How does a binder grip a surface where acidic side chains crowd around a tryptophan, with arginine and proline residues close by? Covering the nonpolar parts can be rewarding, but charged groups give up their water reluctantly unless they find new partners. That is the problem posed by this site on an archaeal CBS domain-containing protein.

Target sequence: MRMDMFFSLLKKVRIREAMKSGVITVGLESTVHEVLKSLTENHVSGLVVVDEFGETWGVISSIDVIAALKDKSVEEINGLTAEDIMTPQAIEIGPEKTLEDAARVMAEKGIHRLVIGHPHEGRRVPVGIITATDIIRELKKEMS

Starting nanobody: EVQLVESGGGLVQAGGSLRLSCVASGIDFELRFMAWYRQPPGNERDWVATIRDSRTKYADSVKGRFTVSRDNAKNTLYLQMNSLEPEDTATYYCWDTYSQIWGQGTLVTVSS

In silico complex, binder last:
């Protein structure tokens, strides 16, 4: 498949049309146990870490959790929080942007997920997540 | 109109220090979630440090050598870089999380 055709198909789809509504969040001071519970109970591979005002501080992927645990004792793990293990300062995109926009950001930054953020009263709050898999799923749909 | 203007870059010998500044306008700076990124020649932008209020976080590669700080009265974000190494050579960018806006960058070159 040609790259220019790939992006051309994605120009027609808004992120809000392809993203999963809502976002699974944890607080900055959430424990690793709470992070694991959120990932598994919600069947997601990524969470958004927010402060008490709901503003995004970072993201946690299943890989981030694995990386944080591999070299630590149980006692050390029990002392960790979401803030300690997150990837700080998630790059965000608005739900009104296109899947082409999302794909460009993912490719340029070498990332596989992107927080969908919305400005609200001087803060950016998360409203969803879009993944490379979501983009591929939509591309398959547009090709059939 | 949001503007971020970085300054303080230059040529420095390994082991030296530089202080970068980022003057912000058009934003409510005091509570703004800000960061420093850097782009080594021919590479992607890498996260360096983040600050909101007094809470800071650093990339492992700069931890202990770099310090991010802010002066709310001057709407200025700082990056104090000590014990510089050739691998720190990059264009340094300040970034505002709310607006998702980059500054134009300031070049730091560390000679061996």
């Amino acid at each position: 498949m040609r790259m220019d055709m790939f992006f051309s198909l994605l120009k027609k789809v808004r992120i809000r049309e392809a993203m999963k509504s809502g976002v699974i969040t944890v607080g900055l001071e959430s424990t690793v146990h709470e992070v694991l519970k959120s990932l598994t109970e919600n069947h997601v591979s990524g969470l958004v870490v927010v402060d008490e005002f709901g503003e995004t501080w970072g993201v946690i992927s299943s890989i981030d959790v694995i990386a944080a645990l591999k070299d630590k004792s149980v006692e050390e793990i029990n002392g960790l929080t979401a803030e300690d293990i997150m990837t700080p300062q998630a790059i965000e995109i608005g739900p009104e942007k296109t899947l082409e926009d999302a794909a460009r950001v993912m490719a340029e930054k070498g990332i596989h997920r992107l927080v969908i953020g919305h400005p609200h009263e001087g803060r950016r709050v998360p409203v969803g997540i879009i993944t490379a898999t979501d983009i591929i799923r939509e591309l398959k749909k547009e090709m059939s | 109109e949001v503007q971020l203007v970085e300054s303080g870059g230059g040529l420095v010998q390994a082991g030296g220090s530089l202080r970068l500044s980022c003057v912000a306008s058009g934003i409510d700076f005091e509570l703004r979630f800000m960061a420093w990124y850097r782009q080594p020649p021919g590479n992607e932008r890498d996260w360096v440090a983040t600050i909101r209020d007094s809470r800071t976080k650093y990339a492992d590669s700069v931890k202990g050598r770099f310090t991010v700080s802010r002066d709310n009265a001057k709407n200025t974000l700082y990056l104090q870089m000590n014990s510089l190494e050739p691998e720190d050579t990059a264009t340094y960018y300040c970034w505002d999380t709310y607006s998702q806006i980059w500054g134009q960058g300031t070049l730091v070159t560390v000679s061996s």

The structures and their effects on binding are computed estimates, with no experiment behind them. Numbering runs sequentially along each chain, without an antibody scheme. Each variant is made from, and compared with, the best design so far, called the working design.

Q: What happens with R to L at position 52, in CDR2?

A: The variant ranks lower and is dropped. Binder R52 forms salt bridges with target D51 and E55 and rests against target W57, though it also lies near the like-charged target R123. Leucine may suit these charged surroundings poorly, but the variant cannot be placed reliably, so the cause is uncertain.

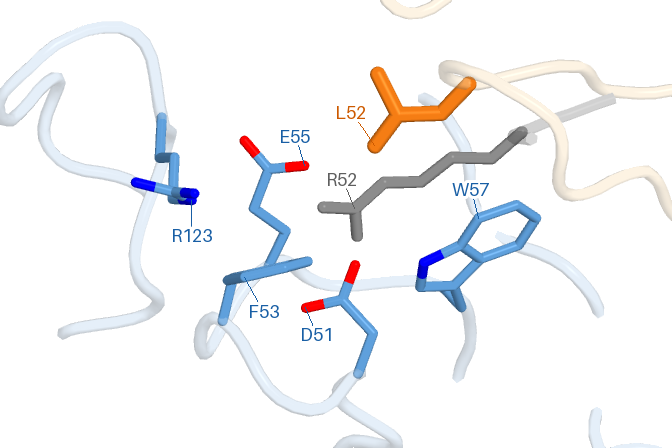
R to L at position 52, with the old side chain gray, the new one orange, and target residues, including D51, E55 and W57, blue. The close-ups each come from a single predicted structure, whose polar contacts are dashed; only those that persist from model to model count as bonds in the text.

Q: What about T to N at position 97, in CDR3?

A: The mutation is predicted to be neutral, so threonine stays. Threonine only grazes target R124, and asparagine is similarly peripheral to target A90 and R124. Elsewhere, binder Y37 meets target Q89 and binder W102 meets target K109, without evident benefit.

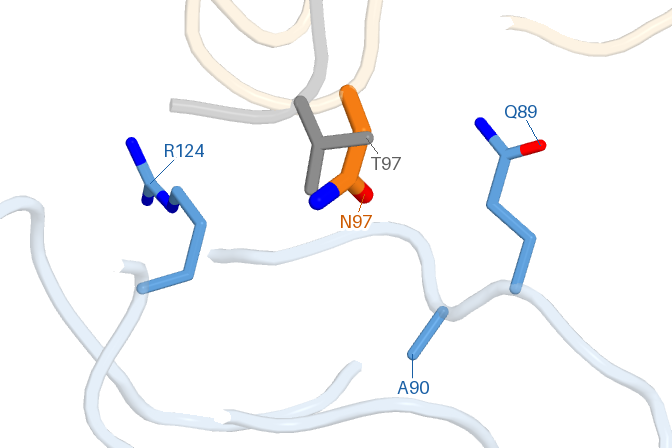
T to N at position 97, with target Q89, A90 and R124.

Q: How does K to R at position 57, in CDR2, fare together with Y to R at position 98, in CDR3?

A: The pair is expected to hurt and is set aside. Binder K57 makes only glancing contact, whereas binder Y98 lies against target P119, G122, R123 and R124. Putting a positive charge beside those arginines is a plausible cost, but no dependable pose emerges, and neither mutation can be singled out here.

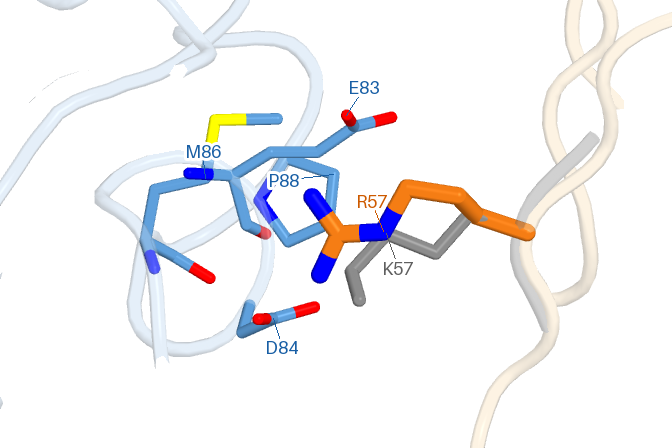
K to R at position 57, laid onto the earlier design's pose, with target E83, M86 and P88.

Q: And Y to H at position 98 alone?

A: The modelled interaction gets weaker, and tyrosine remains. Histidine is smaller and more polar, so it may be a poorer partner for the nonpolar surfaces around target P119 and R123. This is an inference, since the variant's placement is uncertain.

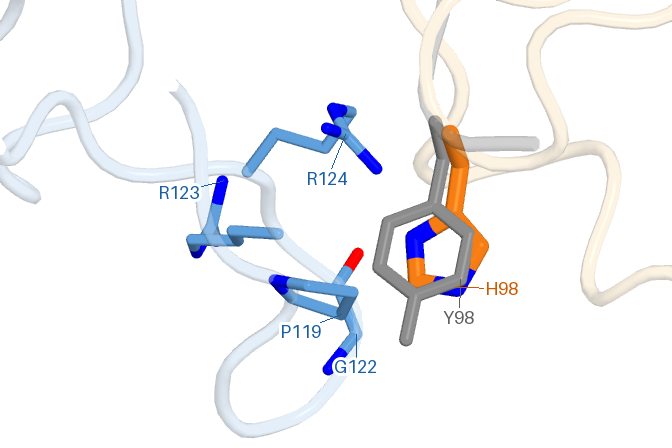
Y to H at position 98, laid onto the earlier design's pose, with target P119, G122, R123 and R124.

Q: What does R to L at position 55, in CDR2, do?

A: It is predicted to be deleterious and is not kept. Binder R55 leans on target L28 and W57 while pairing with target E83. Leucine cannot form that salt bridge, a likely reason for the loss, although its own contacts are unresolved.

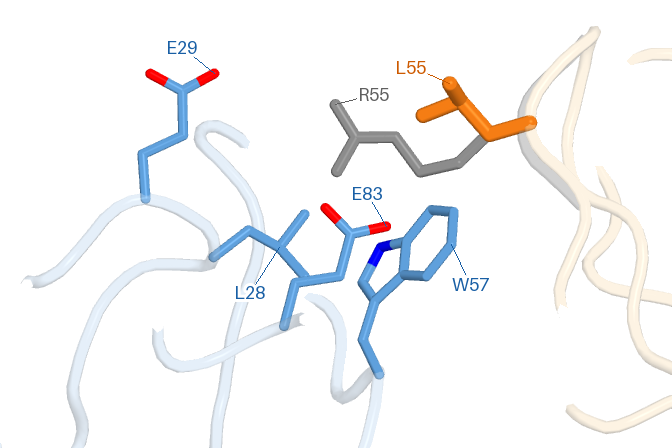
R to L at position 55, laid onto the earlier design's pose, with target L28, W57 and E83.

Q: What follows from F to K at position 33, in CDR1?

A: The modelled interaction gets much stronger, and this becomes the working design. Phenylalanine simply sits against target W57. Lysine preserves that contact and adds a hydrogen bond to the backbone of target T56. Its long carbon chain and charged tip probably suit a tryptophan in acidic surroundings. Elsewhere, binder R55 gains a salt bridge with target E52, and framework R45 trades a like-charge encounter with target K109 for a backbone hydrogen bond, although binder E44 now approaches the like-charged target E108.

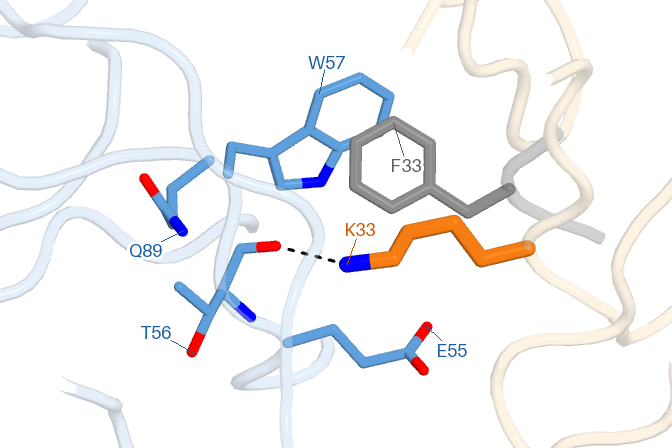
F to K at position 33, with target E55, T56 and W57.

Q: What if R to F at position 55 is combined with T to Y at position 97?

A: This variant ranks far lower and is discarded. Phenylalanine merely brushes target W57, losing arginine's packing against target L28 and its salt bridge with target E52. Tyrosine reaches target A90 and E92 but lacks the backbone hydrogen bond to target R124 that binder T97 makes in the working design. Either mutation, or both, could be responsible.

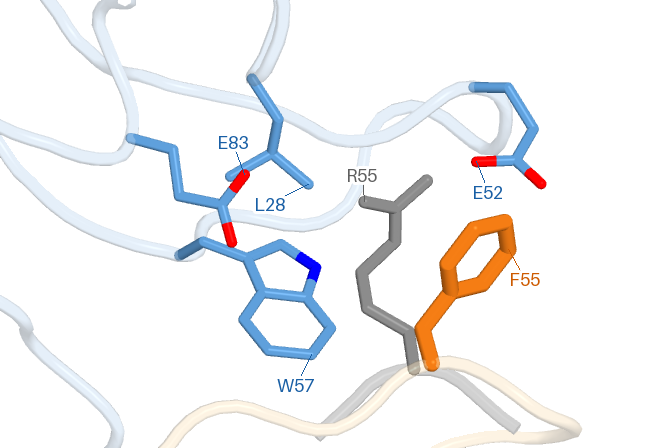
R to F at position 55, with target L28, E52 and W57.

Q: How does T to N at position 97 fare with binder K33 in place?

A: Here it is predicted to be beneficial, and it is carried forward. Both residues make a backbone hydrogen bond to target R124. Binder W47 gains contact with target Q89, while binder E44 and R45 lose contacts with target E108 and K109, respectively. These shifts do not clearly explain the gain, but a mutation's predicted value evidently can depend on the rest of the binder.

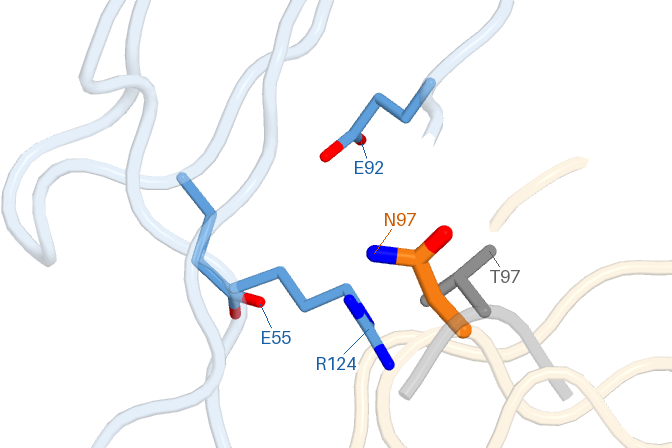
T to N at position 97, with target E55, E92 and R124.

Q: What is the effect of K to L at position 33?

A: It is expected to hurt, so lysine stays. Leucine still touches target W57 but gives up the hydrogen bond to target T56 and the salt bridge that lysine now makes with target E92. As with phenylalanine, packing alone seems to offer less than packing with a charged hydrogen-bond donor.

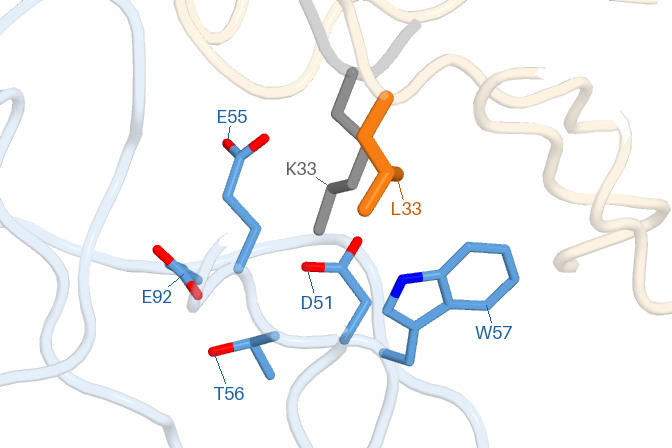
K to L at position 33, with target T56, W57 and E92.

Q: What about R to F at position 55 by itself?

A: The modelled interaction weakens, and arginine is retained. The ring lies against target L28 and W57, as arginine does, but the working design's salt bridges to target E29 and E52 disappear. With packing preserved, charge looks like the missing ingredient.

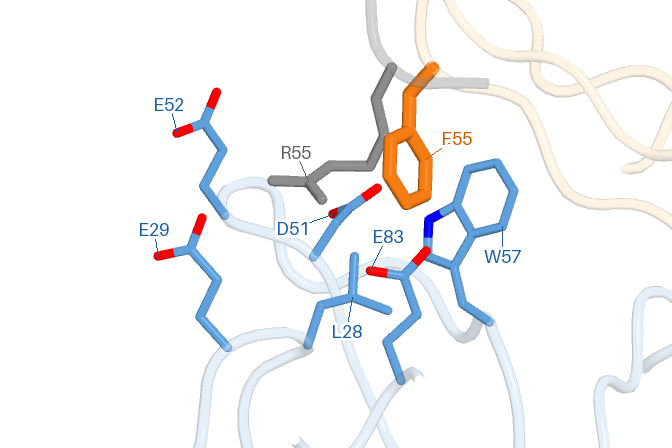
R to F at position 55, with target L28, E29, E52 and W57.

Q: Where does Y to V at position 98 rank?

A: About level with the working design, which is unchanged. Valine loses packing against target P119 and G122 but keeps contact with target R123 and the backbone hydrogen bond to target R124. Binder N97 loses its own bond to that residue, while binder Y37 and T50 engage target Q89, perhaps compensating.

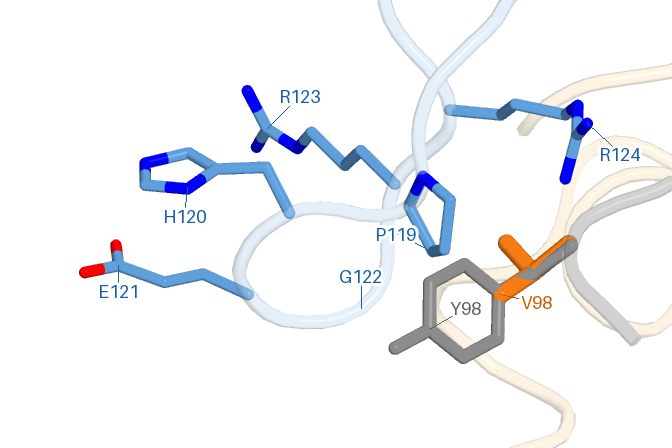
Y to V at position 98, with target P119, G122, R123 and R124.

Q: What does K to R at position 57 do alone?

A: The prediction is deleterious, and the mutation is left out. Binder K57 now touches target W57 and P88 and forms a salt bridge with target E83. Arginine keeps that bridge but shifts its packing from target P88 to E83, and binder R55 loses its bridge to target E29. The larger charged group may disturb its neighbour.

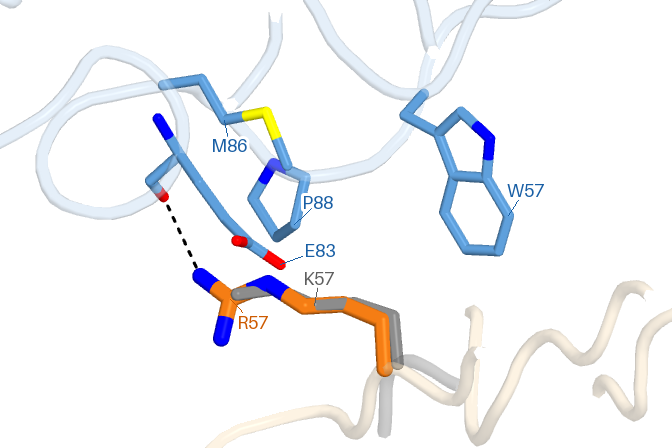
K to R at position 57, with target W57, E83 and P88.

Q: And Y to F at position 98?

A: Little change is predicted, and tyrosine stays. Phenylalanine reproduces the packing against target P119, G122 and R123 and the backbone hydrogen bond to target R124, suggesting that the hydroxyl contributes little.

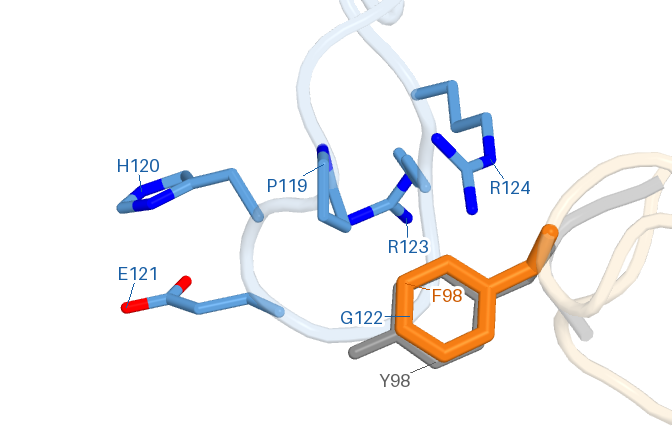
Y to F at position 98, with target P119, G122, R123 and R124.

Q: What comes of K to I at position 57 together with Q to W at position 100, in CDR3?

A: The variant ranks higher, and both mutations enter the working design. Where glutamine rests only against target R124, tryptophan spreads across target E92, I93, G94, G117 and R124. Isoleucine keeps contact with target W57 but gives up target P88 and the salt bridge to target E83. Binder T50 gains a hydrogen bond to target Q89, while binder N97 loses its bond to target R124. The broad indole is an appealing explanation, but neither mutation is tested alone.

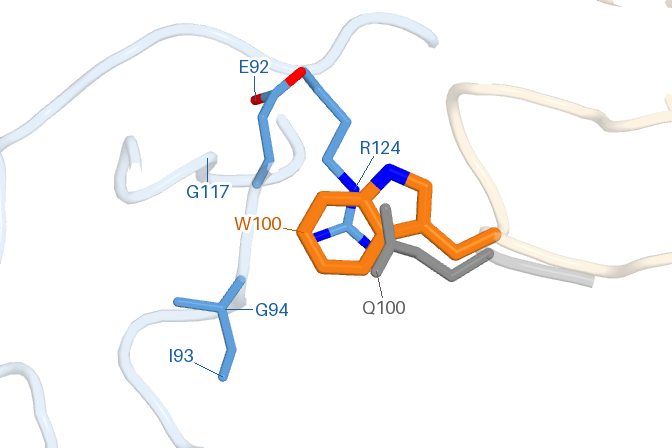
Q to W at position 100, with target E92, I93, G94, G117 and R124.

Q: How does Y to V at position 98 behave in this background?

A: It is again predicted to be neutral and is not adopted. Valine loses target P119 but holds on to target G122 and R123. The hydrogen bond to target R124 survives, as a backbone bond can when side chains change, and binder N97 regains its own.

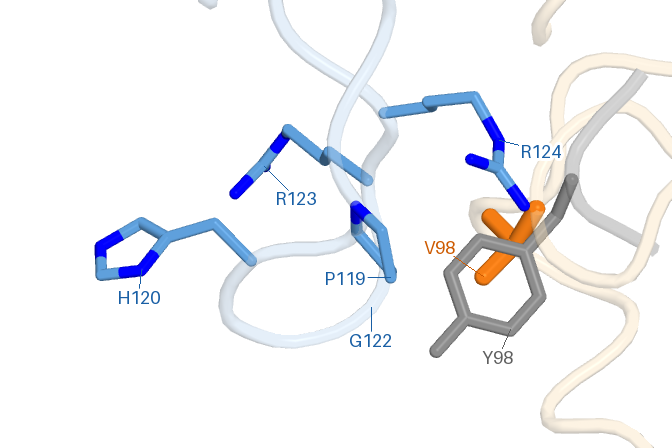
Y to V at position 98, with target P119, G122, R123 and R124.

Q: What happens with R to G at position 52?

A: The ranking hardly moves, and arginine remains. Glycine forfeits the salt bridges to target D51 and E55 and most of the packing, but also removes a positive charge near target R123. Binder D53 now pairs with that arginine and touches target F53, while binder S54 hydrogen-bonds to target E52. These neighbours may make up the difference.

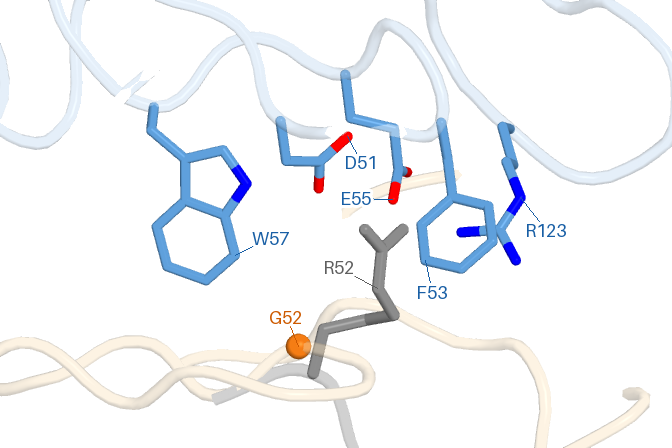
R to G at position 52, with target D51, F53, E55 and R123.

The best design overall carries F to K at position 33, K to I at position 57, T to N at position 97 and Q to W at position 100. It ranks far above the start, and its interface is predicted with confidence.

Final sequence: EVQLVESGGGLVQAGGSLRLSCVASGIDFELRKMAWYRQPPGNERDWVATIRDSRTIYADSVKGRFTVSRDNAKNTLYLQMNSLEPEDTATYYCWDNYSWIWGQGTLVTVSS

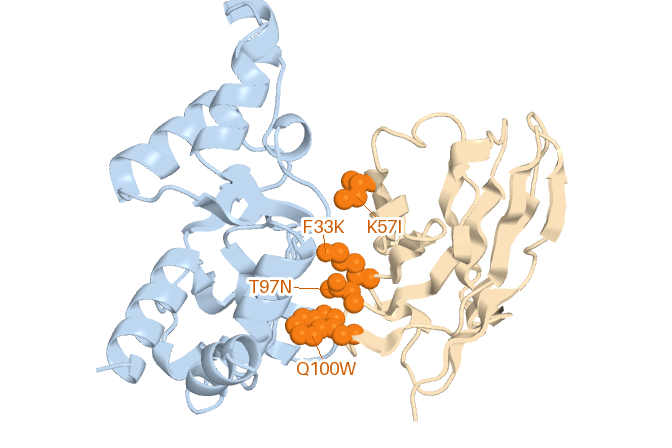
The whole final complex, with the target pale blue, the binder pale orange, and side chains that differ from the start as orange spheres.

The predictions favor long, positively charged side chains at binder positions 33 and 55, which can lie against target W57 while reaching polar partners. Lysine at 33 gives the clearest single gain, and leucine or phenylalanine ranks lower at both positions. Binder I57 and W100 are favored as a pair, with the tryptophan covering the patch around target I93, while binder Y37, W47 and T50 gather around target Q89. Binder N97 is favored once K33 is present, for unclear reasons.

Binder position 98 accepts tyrosine, phenylalanine or valine, each offering nonpolar surface and keeping the backbone bond to target R124. Binder position 52 accepts arginine or, in the final background, glycine. In the backgrounds tried, the predictions argue against leucine at 52, arginine at 57, histidine at 98 and, less certainly, arginine at 98 and tyrosine at 97. Above all, they favor keeping charge as well as packing at binder positions 33 and 55.